Shaping a minibinder for a bacterial ACB domain

The target is a bacterial ACB domain-containing protein: MNLDDNFKSAADRATKLPKRPPNDILLQLYALYKQGNEGDVTGDRPGFADFEGRAKFDAWNKIKGKSNDEAKQEYISLVEKLEQEAAG

The starting binder is a helical minibinder of 93 residues: STLSKRLKSLISRFIDVLLDFDDEISDSTAIAILGAKKELENISEDDVGDLIEIARELLKQAKKVIKKKGDNKEIEKLAKELEELIEEIEKEN

This is the structural model for those sequences.
């Protein structure tokens, strides 16, 4: 299986985790997913009242510069870690 | 002021209570509450307008938590206190 297939598989499995990840891990998963698919964040930080958008933007911006492939590998590893913790 | 200090303190308590139920709510709701927590850390108790905006967002998210979880006396109590405090502050201006 190539990296892209493993990444797509990990993304699917992330939606089926038996236990919801901690909130900071949810943001980390979001950021790695976006970086893997789209690369660096673009545009301006959302306005003050958009608290969800700001949290997402800040998480993605924090990993700016990480390559698409590196982000995909880290996403896969994080999902696998969460699966191991859920199996327990 | 005393009222704005109480507002910031009450917001902080409300966030903590809402996040205790985060495993029973949508990712979008949880992220919004976490985002509000981060913004609160950077807001002075003198920034009353910003504090009210955070409080109103949290009240919106609390309605989503109640719909999914059902009746929760602590969430309802803090939501009522928050609404009453916002009204008191707005009436003084």
């Amino acid at each position: 299986m190539n990296l892209d297939d493993n990444f797509k598989s990990a993304a699917d499995r992330a939606t089926k985790l038996p236990k919801r990840p901690p909130n900071d891990i949810l943001l980390q998963l979001y950021a790695l997913y976006k970086q893997g698919n789209e690369g660096d964040v673009t545009g301006d930080r959302p306005g003050f009242a958009d608290f969800e958008g700001r949290a997402k933007f800040d998480a993605w911006n924090k990993i700016k510069g990480k390559s698409n492939d590196e982000a995909k590998q880290e996403y896969i590893s994080l999902v696998e870690k969460l699966e191991q913790e859920a199996a327990g | 002021s005393t009222l704005s200090k109480r507002l910031k303190s009450l917001i902080s308590r409300f966030i903590d209570v809402l996040l205790d139920f985060d495993d029973e709510i949508s990712d979008s709701t949880a992220i919004a509450i976490l985002g509000a927590k981060k913004e609160l850390e950077n807001i002075s108790e003198d920034d009353v307008g910003d504090l009210i905006e955070i409080a109103r967002e949290l009240l919106k998210q609390a309605k989503k938590v109640i719909k999914k979880k059902g009746d929760n006396k602590e969430i309802e109590k803090l939501a009522k206190e928050l609404e009453e405090l916002i009204e008191e502050i707005e009436k003084e201006n």

The target site includes Asn23, Asp24, Leu26, Leu27, Phe51, Glu52, Arg54, Ala55 and Asp58 in helices, and Arg20, Arg45, Phe48 and Ala49 in loops. Every structure and binding outcome here is computed, not measured. All changes are made in the binder, and each candidate is built on and compared with the running best, initially the starting binder.

Would D22W+L34F disrupt binding? The binder's Asp22, in helix 1, has a backbone hydrogen bond with target Arg20, and its Leu34, in helix 2, rests against target Asn23 and Leu27.

Prediction: Yes, binding weakens. Trp22 keeps the bond and lies against target Arg20 and Pro22, while Phe34 retains leucine's partners. These contacts do not explain the decline.

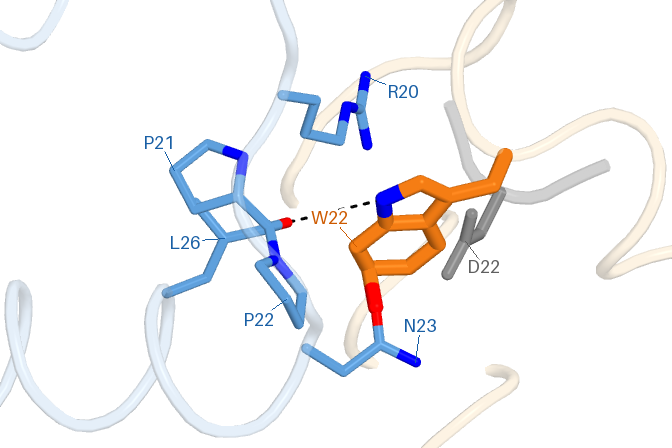
D22W near target Arg20, Pro22 and Asn23, with the old side chain gray, the new one orange and the target's residues blue. Here and below, any dashes link polar atoms that lie close in one sampled model; the text goes by what most predictions agree on, which may be fewer bonds.

Which direction does binding move with D27E+A32Y+I54L? In binder helix 2, Asp27 forms a salt bridge with target Arg20 and touches Leu26, while Ala32 meets target Glu52. Ile54, in binder helix 3, contacts target Phe48 and Phe51.

Prediction: Nowhere; it stays about flat. Glu27 touches both partners without the salt bridge, Tyr32 adds target Phe51, and Leu54 loses target Phe48. Gains and losses may cancel, and the starting binder stays.

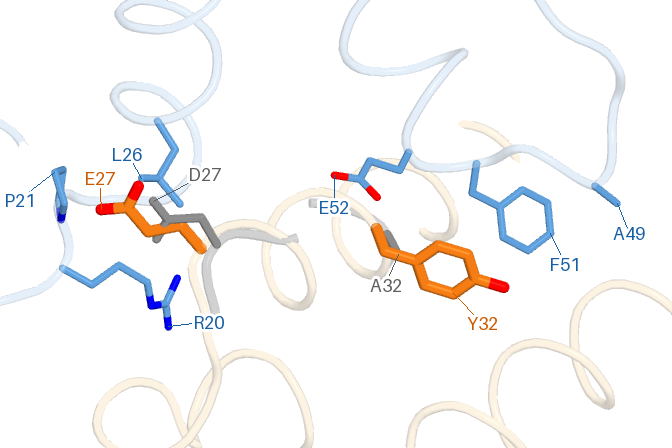
D27E and A32Y with target Arg20, Leu26, Phe51 and Glu52.

Does A30G+E53I tend to improve or spoil binding? The binder's Ala30, in helix 2, only grazes target Arg20 and Asn23, and its Glu53, in helix 3, lies against target Phe48.

Prediction: It tends to improve it, and this becomes the running best. Gly30 makes a backbone hydrogen bond with target Asn23, and Ile53 covers target Phe48 and Ala49. Removing a methyl group may allow a closer approach, and isoleucine plausibly suits that nonpolar loop better than glutamate. Either change could be responsible.

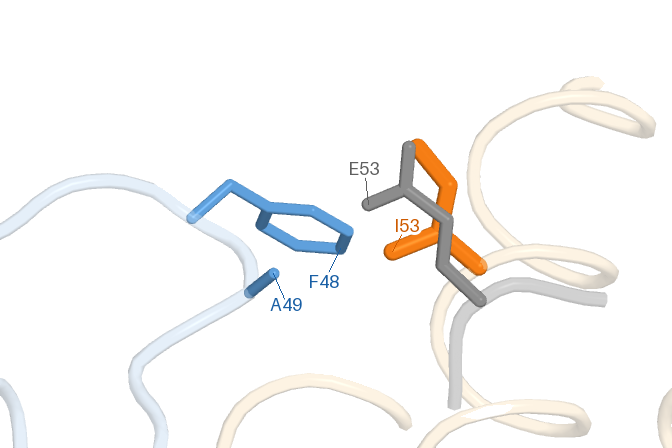
E53I beside target Phe48 and Ala49.

Is I31T+A32L+I54V harmful or helpful to the complex? The binder's Ile31, in helix 2, sits against target Leu27 and Glu52. Its Ala32 touches target Glu52, and its Ile54 both target phenylalanines.

Prediction: Very harmful. Thr31 trades target Leu27 for Lys56, Leu32 adds target Phe51, and Val54 loses target Phe48. The binder's Asp27 salt bridge and Gly30 hydrogen bond also disappear. A smaller, polar residue at 31 may loosen the hydrophobic fit, though it is not tested alone.

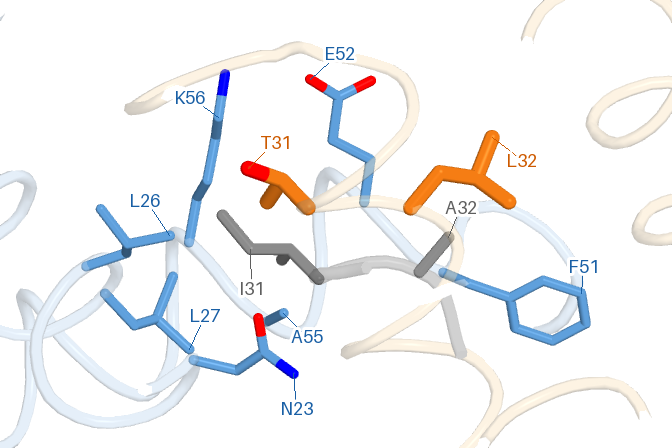
I31T and A32L among target Leu27, Phe51, Glu52 and Lys56.

Would D22L+D50E disrupt binding? The binder's Asp22 now has a salt bridge and backbone hydrogen bond with target Arg20, plus a hydrogen bond to Asn23. Its Asp50, in helix 3, touches target Phe48.

Prediction: Yes, severely. Leu22 has no lasting target contact, while Glu50 still meets target Phe48. Leucine's side chain offers neither charge nor hydrogen bonds, so the lost polar links are the likelier cause.

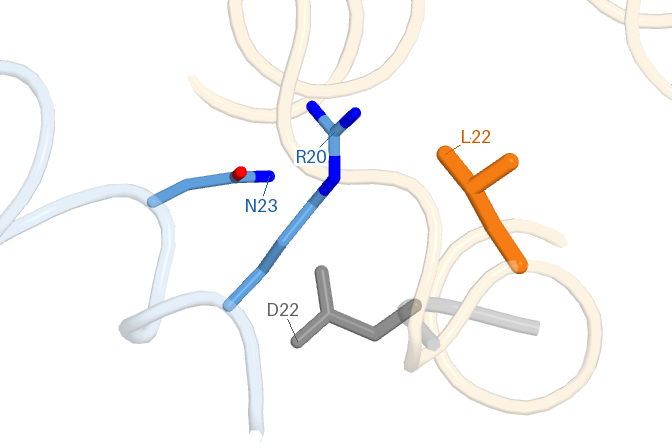
D22L near target Arg20 and Asn23.

Which direction does binding move with D22E+I53W? The binder's Asp22 links target Arg20 and Asn23, and its Ile53 covers target Phe48 and Ala49.

Prediction: Sharply downward. Glu22 hydrogen-bonds with both partners but lacks the salt bridge. Trp53 keeps isoleucine's partners, while binder Glu39 loses target Phe48. The bulky indole may disturb the fit around that ring.

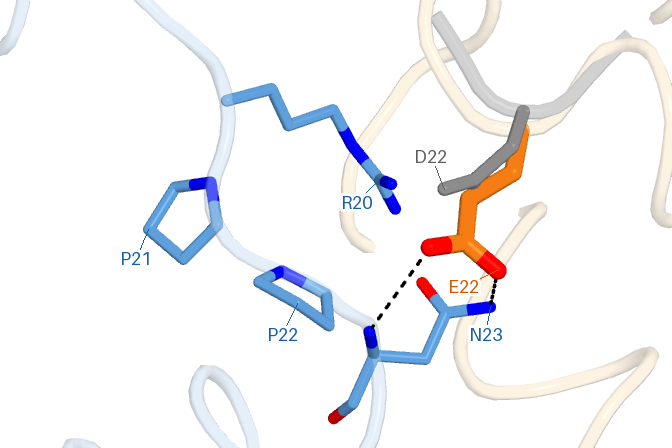
D22E with target Arg20, Pro21, Pro22 and Asn23.

Does L34Y+I54V tend to improve or spoil binding? The binder's Leu34 currently touches target Asn23 and Asp24, and its Ile54 touches target Phe48 and Phe51.

Prediction: It tends to improve it, and both changes are carried forward. Tyr34 extends to target Leu27, and Val54 holds both phenylalanines this time, although binder Ala32 leaves target Glu52. A ring with a hydroxyl may suit this partly polar surface, but valine's share is unknown.

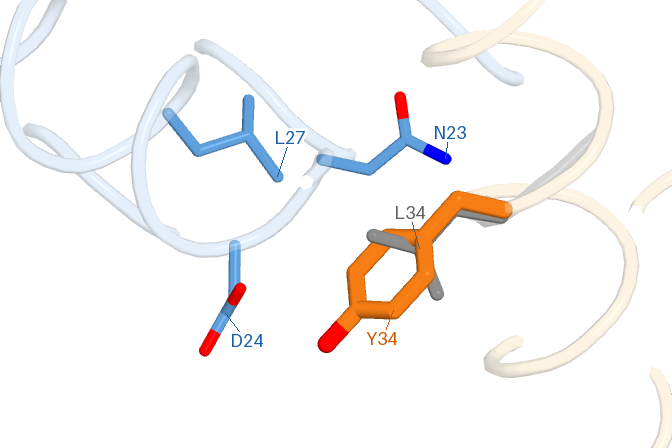
L34Y against target Asn23, Asp24 and Leu27.

Is D22Y+I25M harmful or helpful to the complex? The binder's Asp22 bonds with target Arg20 and Asn23, while its Ile25, in the following loop, just brushes target Arg20.

Prediction: Very harmful. Met25 reaches target Leu17, Lys19, Arg20 and Pro21, but Tyr22 makes no stable contact. Binder Asp27 loses its salt bridge, and binder Ser28 its hydrogen bond to target Glu52. The new nonpolar contacts apparently cannot make up for these polar links.

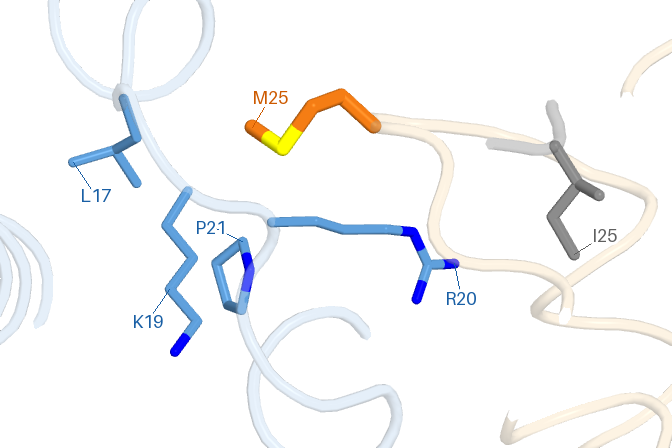
I25M with target Leu17, Lys19, Arg20 and Pro21, the old binder laid onto the new pose.

Would L19K+E57T disrupt binding? The binder's Leu19, in helix 1, lightly touches target Asn23, and its Glu57, in helix 3, rests on target Phe51.

Prediction: Yes, binding declines. Lys19 has no persistent contact, Thr57 stays on target Phe51, and binder Asp22 loses its salt bridge. The added positive charge might compete with target Arg20 for that aspartate.

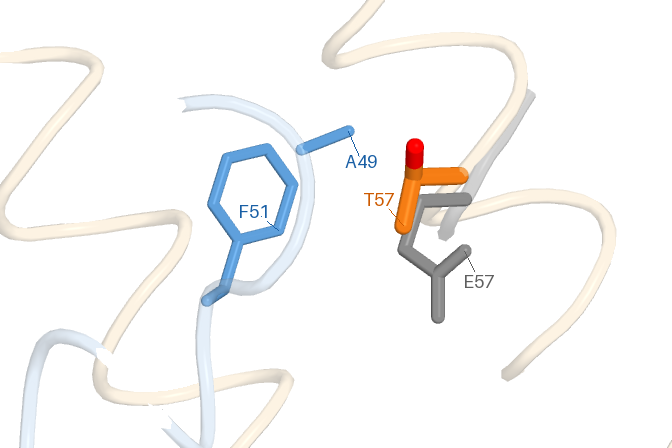
E57T near target Ala49 and Phe51.

Which direction does binding move with Y34H+V54Y? The binder's Tyr34 spans target Asn23, Asp24 and Leu27, and its Val54 meets both target phenylalanines.

Prediction: Steeply downward. His34 retains only target Asn23. Tyr54 touches both rings, but binder Glu39 loses target Phe51. Reduced coverage at 34 and crowding at 54 could each contribute.

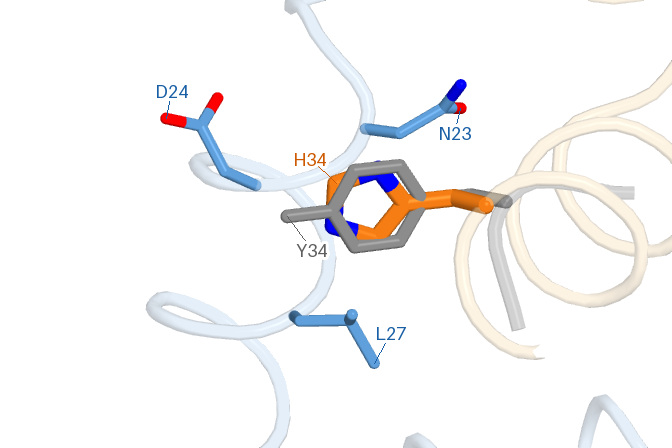
Y34H beside target Asn23, Asp24 and Leu27.

Does D22Y+D50K+E84K tend to improve or spoil binding? The binder's Asp22 engages target Arg20 and Asn23, its Asp50 touches target Phe48, and its Glu84, in helix 4, has no regular target partner.

Prediction: It tends to spoil it. Lys50 stays on target Phe48, but neither Tyr22 nor Lys84 settles against the target, and binder Asp27 loses its contacts. Losing both salt bridges to target Arg20 probably outweighs the new contacts that binder Glu24 and Ile25 make with it.

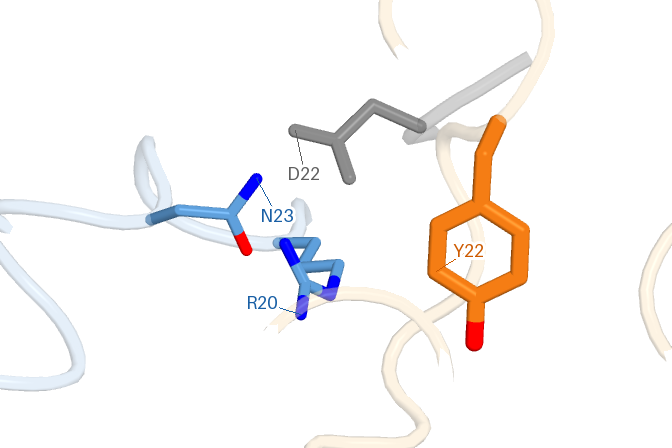
D22Y near target Arg20 and Asn23.

Is S28M+V54Y harmful or helpful to the complex? The binder's Ser28, in helix 2, hydrogen-bonds to target Glu52, and its Val54 sits against target Phe48 and Phe51.

Prediction: Very harmful. No reliable arrangement of the complex emerges, so new contacts cannot be assigned. Methionine lacks serine's hydroxyl, and a second large drop with Tyr54 suggests that this ring is too bulky.

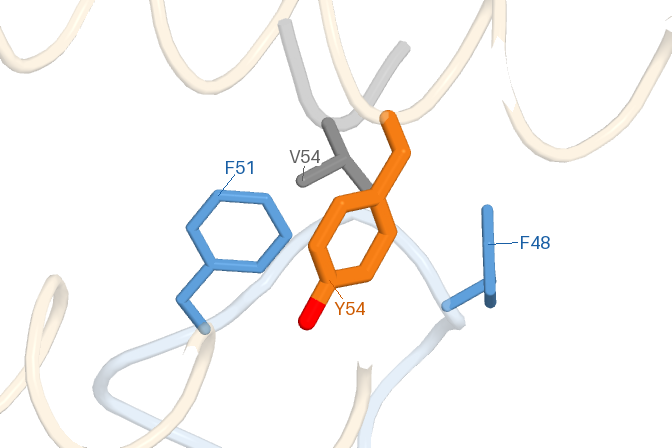
V54Y with target Phe48 and Phe51.

Would D50K+E57F+V65F disrupt binding? In binder helix 3, Asp50 touches target Phe48, Glu57 touches target Phe51, and Val65 has no consistent target contact.

Prediction: No, it enhances binding, giving a new running best. Lys50 and Phe57 keep the same partners, and Phe65 remains off the interface. Binder Ile31 gains target Leu26, and binder Ala32 regains target Glu52. Pairing Phe57 with an aromatic ring is a plausible benefit, though Lys50 also appears in a weaker candidate and no change is isolated.

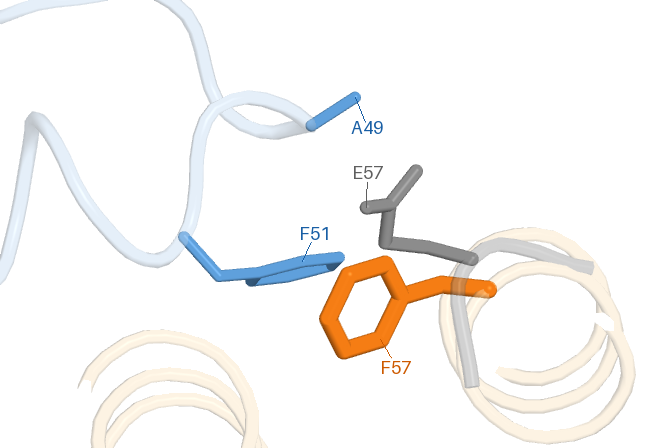
E57F beside target Ala49 and Phe51.

Which direction does binding move with D22Y+D27P+I89V? The binder's Asp22 and Asp27 both form salt bridges with target Arg20, and also contact target Asn23 and Leu26 respectively. Its Ile89, in helix 4, makes no lasting target contact.

Prediction: Hardly anywhere, so the running best stands. Tyr22 has a backbone hydrogen bond with target Arg20, Pro27 lies against that arginine, and Val89 stays uninvolved. Both salt bridges are evidently dispensable here, perhaps because proline's nonpolar contact compensates.

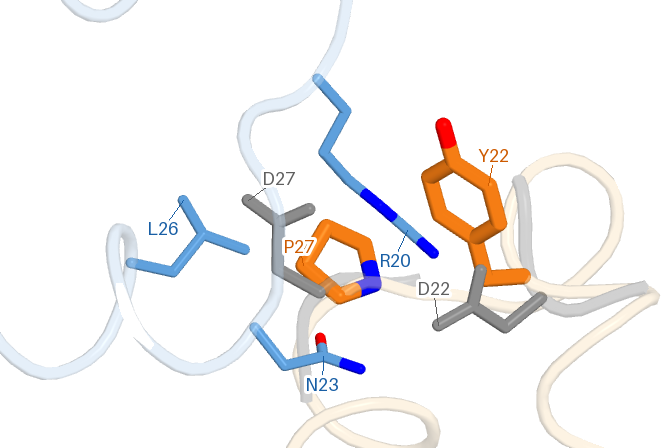
D27P and D22Y around target Arg20, Asn23 and Leu26.

Does D27I+L78H tend to improve or spoil binding? The binder's Asp27 pairs with target Arg20 and touches Leu26, while its Leu78, in helix 4, has no steady partner on the target.

Prediction: It tends to improve it, and both changes are kept. Ile27 lies against target Arg20, binder Ile25 and Ser26 gain backbone hydrogen bonds with that arginine, and binder Ile31 adds target Asn23. His78 remains off the interface, so the likelier explanation is that isoleucine suits the arginine's hydrocarbon stem and helps the loop settle around it.

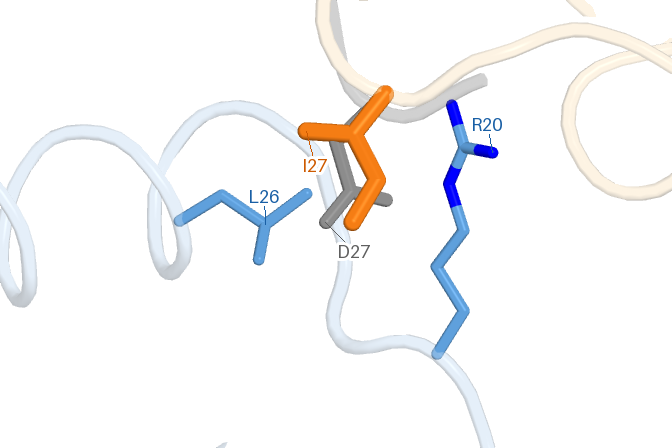
D27I with target Arg20 and Leu26.

Is D22E+V54I harmful or helpful to the complex? The binder's Asp22 has its salt bridge to target Arg20 and hydrogen bonds with Arg20 and Asn23. Its Val54 contacts both target phenylalanines.

Prediction: Neither; roughly neutral, and the running best stays. Glu22 keeps the hydrogen bonds without the salt bridge, and Ile54 keeps both rings. This tolerance points toward Trp53 in the earlier D22E+I53W drop, although the surrounding binder differs.

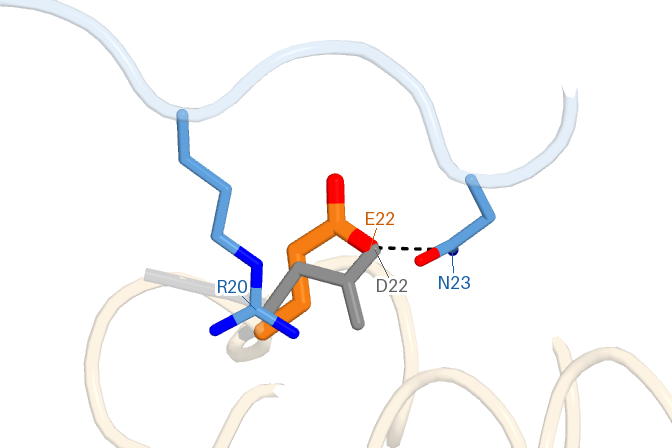
D22E beside target Arg20 and Asn23.

The best design overall carries D27I+A30G+L34Y+D50K+E53I+I54V+E57F+V65F+L78H. It has a confidently modelled interface and is predicted to bind far better than the start.

Its sequence is: STLSKRLKSLISRFIDVLLDFDDEISISTGIAIYGAKKELENISEDDVGKLIIVARFLLKQAKKFIKKKGDNKEIEKHAKELEELIEEIEKEN

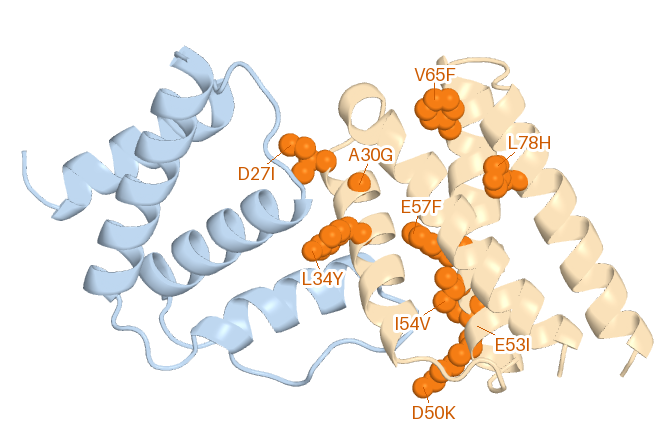
The whole final complex, with the target pale blue, the binder pale orange and the side chains that differ from the start as orange spheres.

The predictions favor largely nonpolar cover for target Phe48 and Phe51: isoleucine at binder position 53, valine or isoleucine at 54 and phenylalanine at 57, supported by Ala36, Ile43 and Lys50. Binder Glu39 adds salt bridges to target Arg45 and Arg54, despite lying near the like-charged Asp58. Along binder helix 2, they favor a hydroxyl at 28 for target Glu52, glycine at 30, isoleucine at 31 for target Leu26 and Leu27, and tyrosine at 34 across target Asn23, Asp24 and Leu27.

Around target Arg20, they favor isoleucine at binder position 27, backbone hydrogen bonds from 25 and 26, and aspartate or a suitably placed glutamate at 22, which also reaches target Asn23. Hydrogen bonding at 22 seems to matter more than the salt bridge, since every candidate that loses all contact there is predicted to weaken. The predictions also discourage tryptophan at 53, tyrosine at 54, threonine at 31 and histidine at 34, although each is tested only alongside other changes.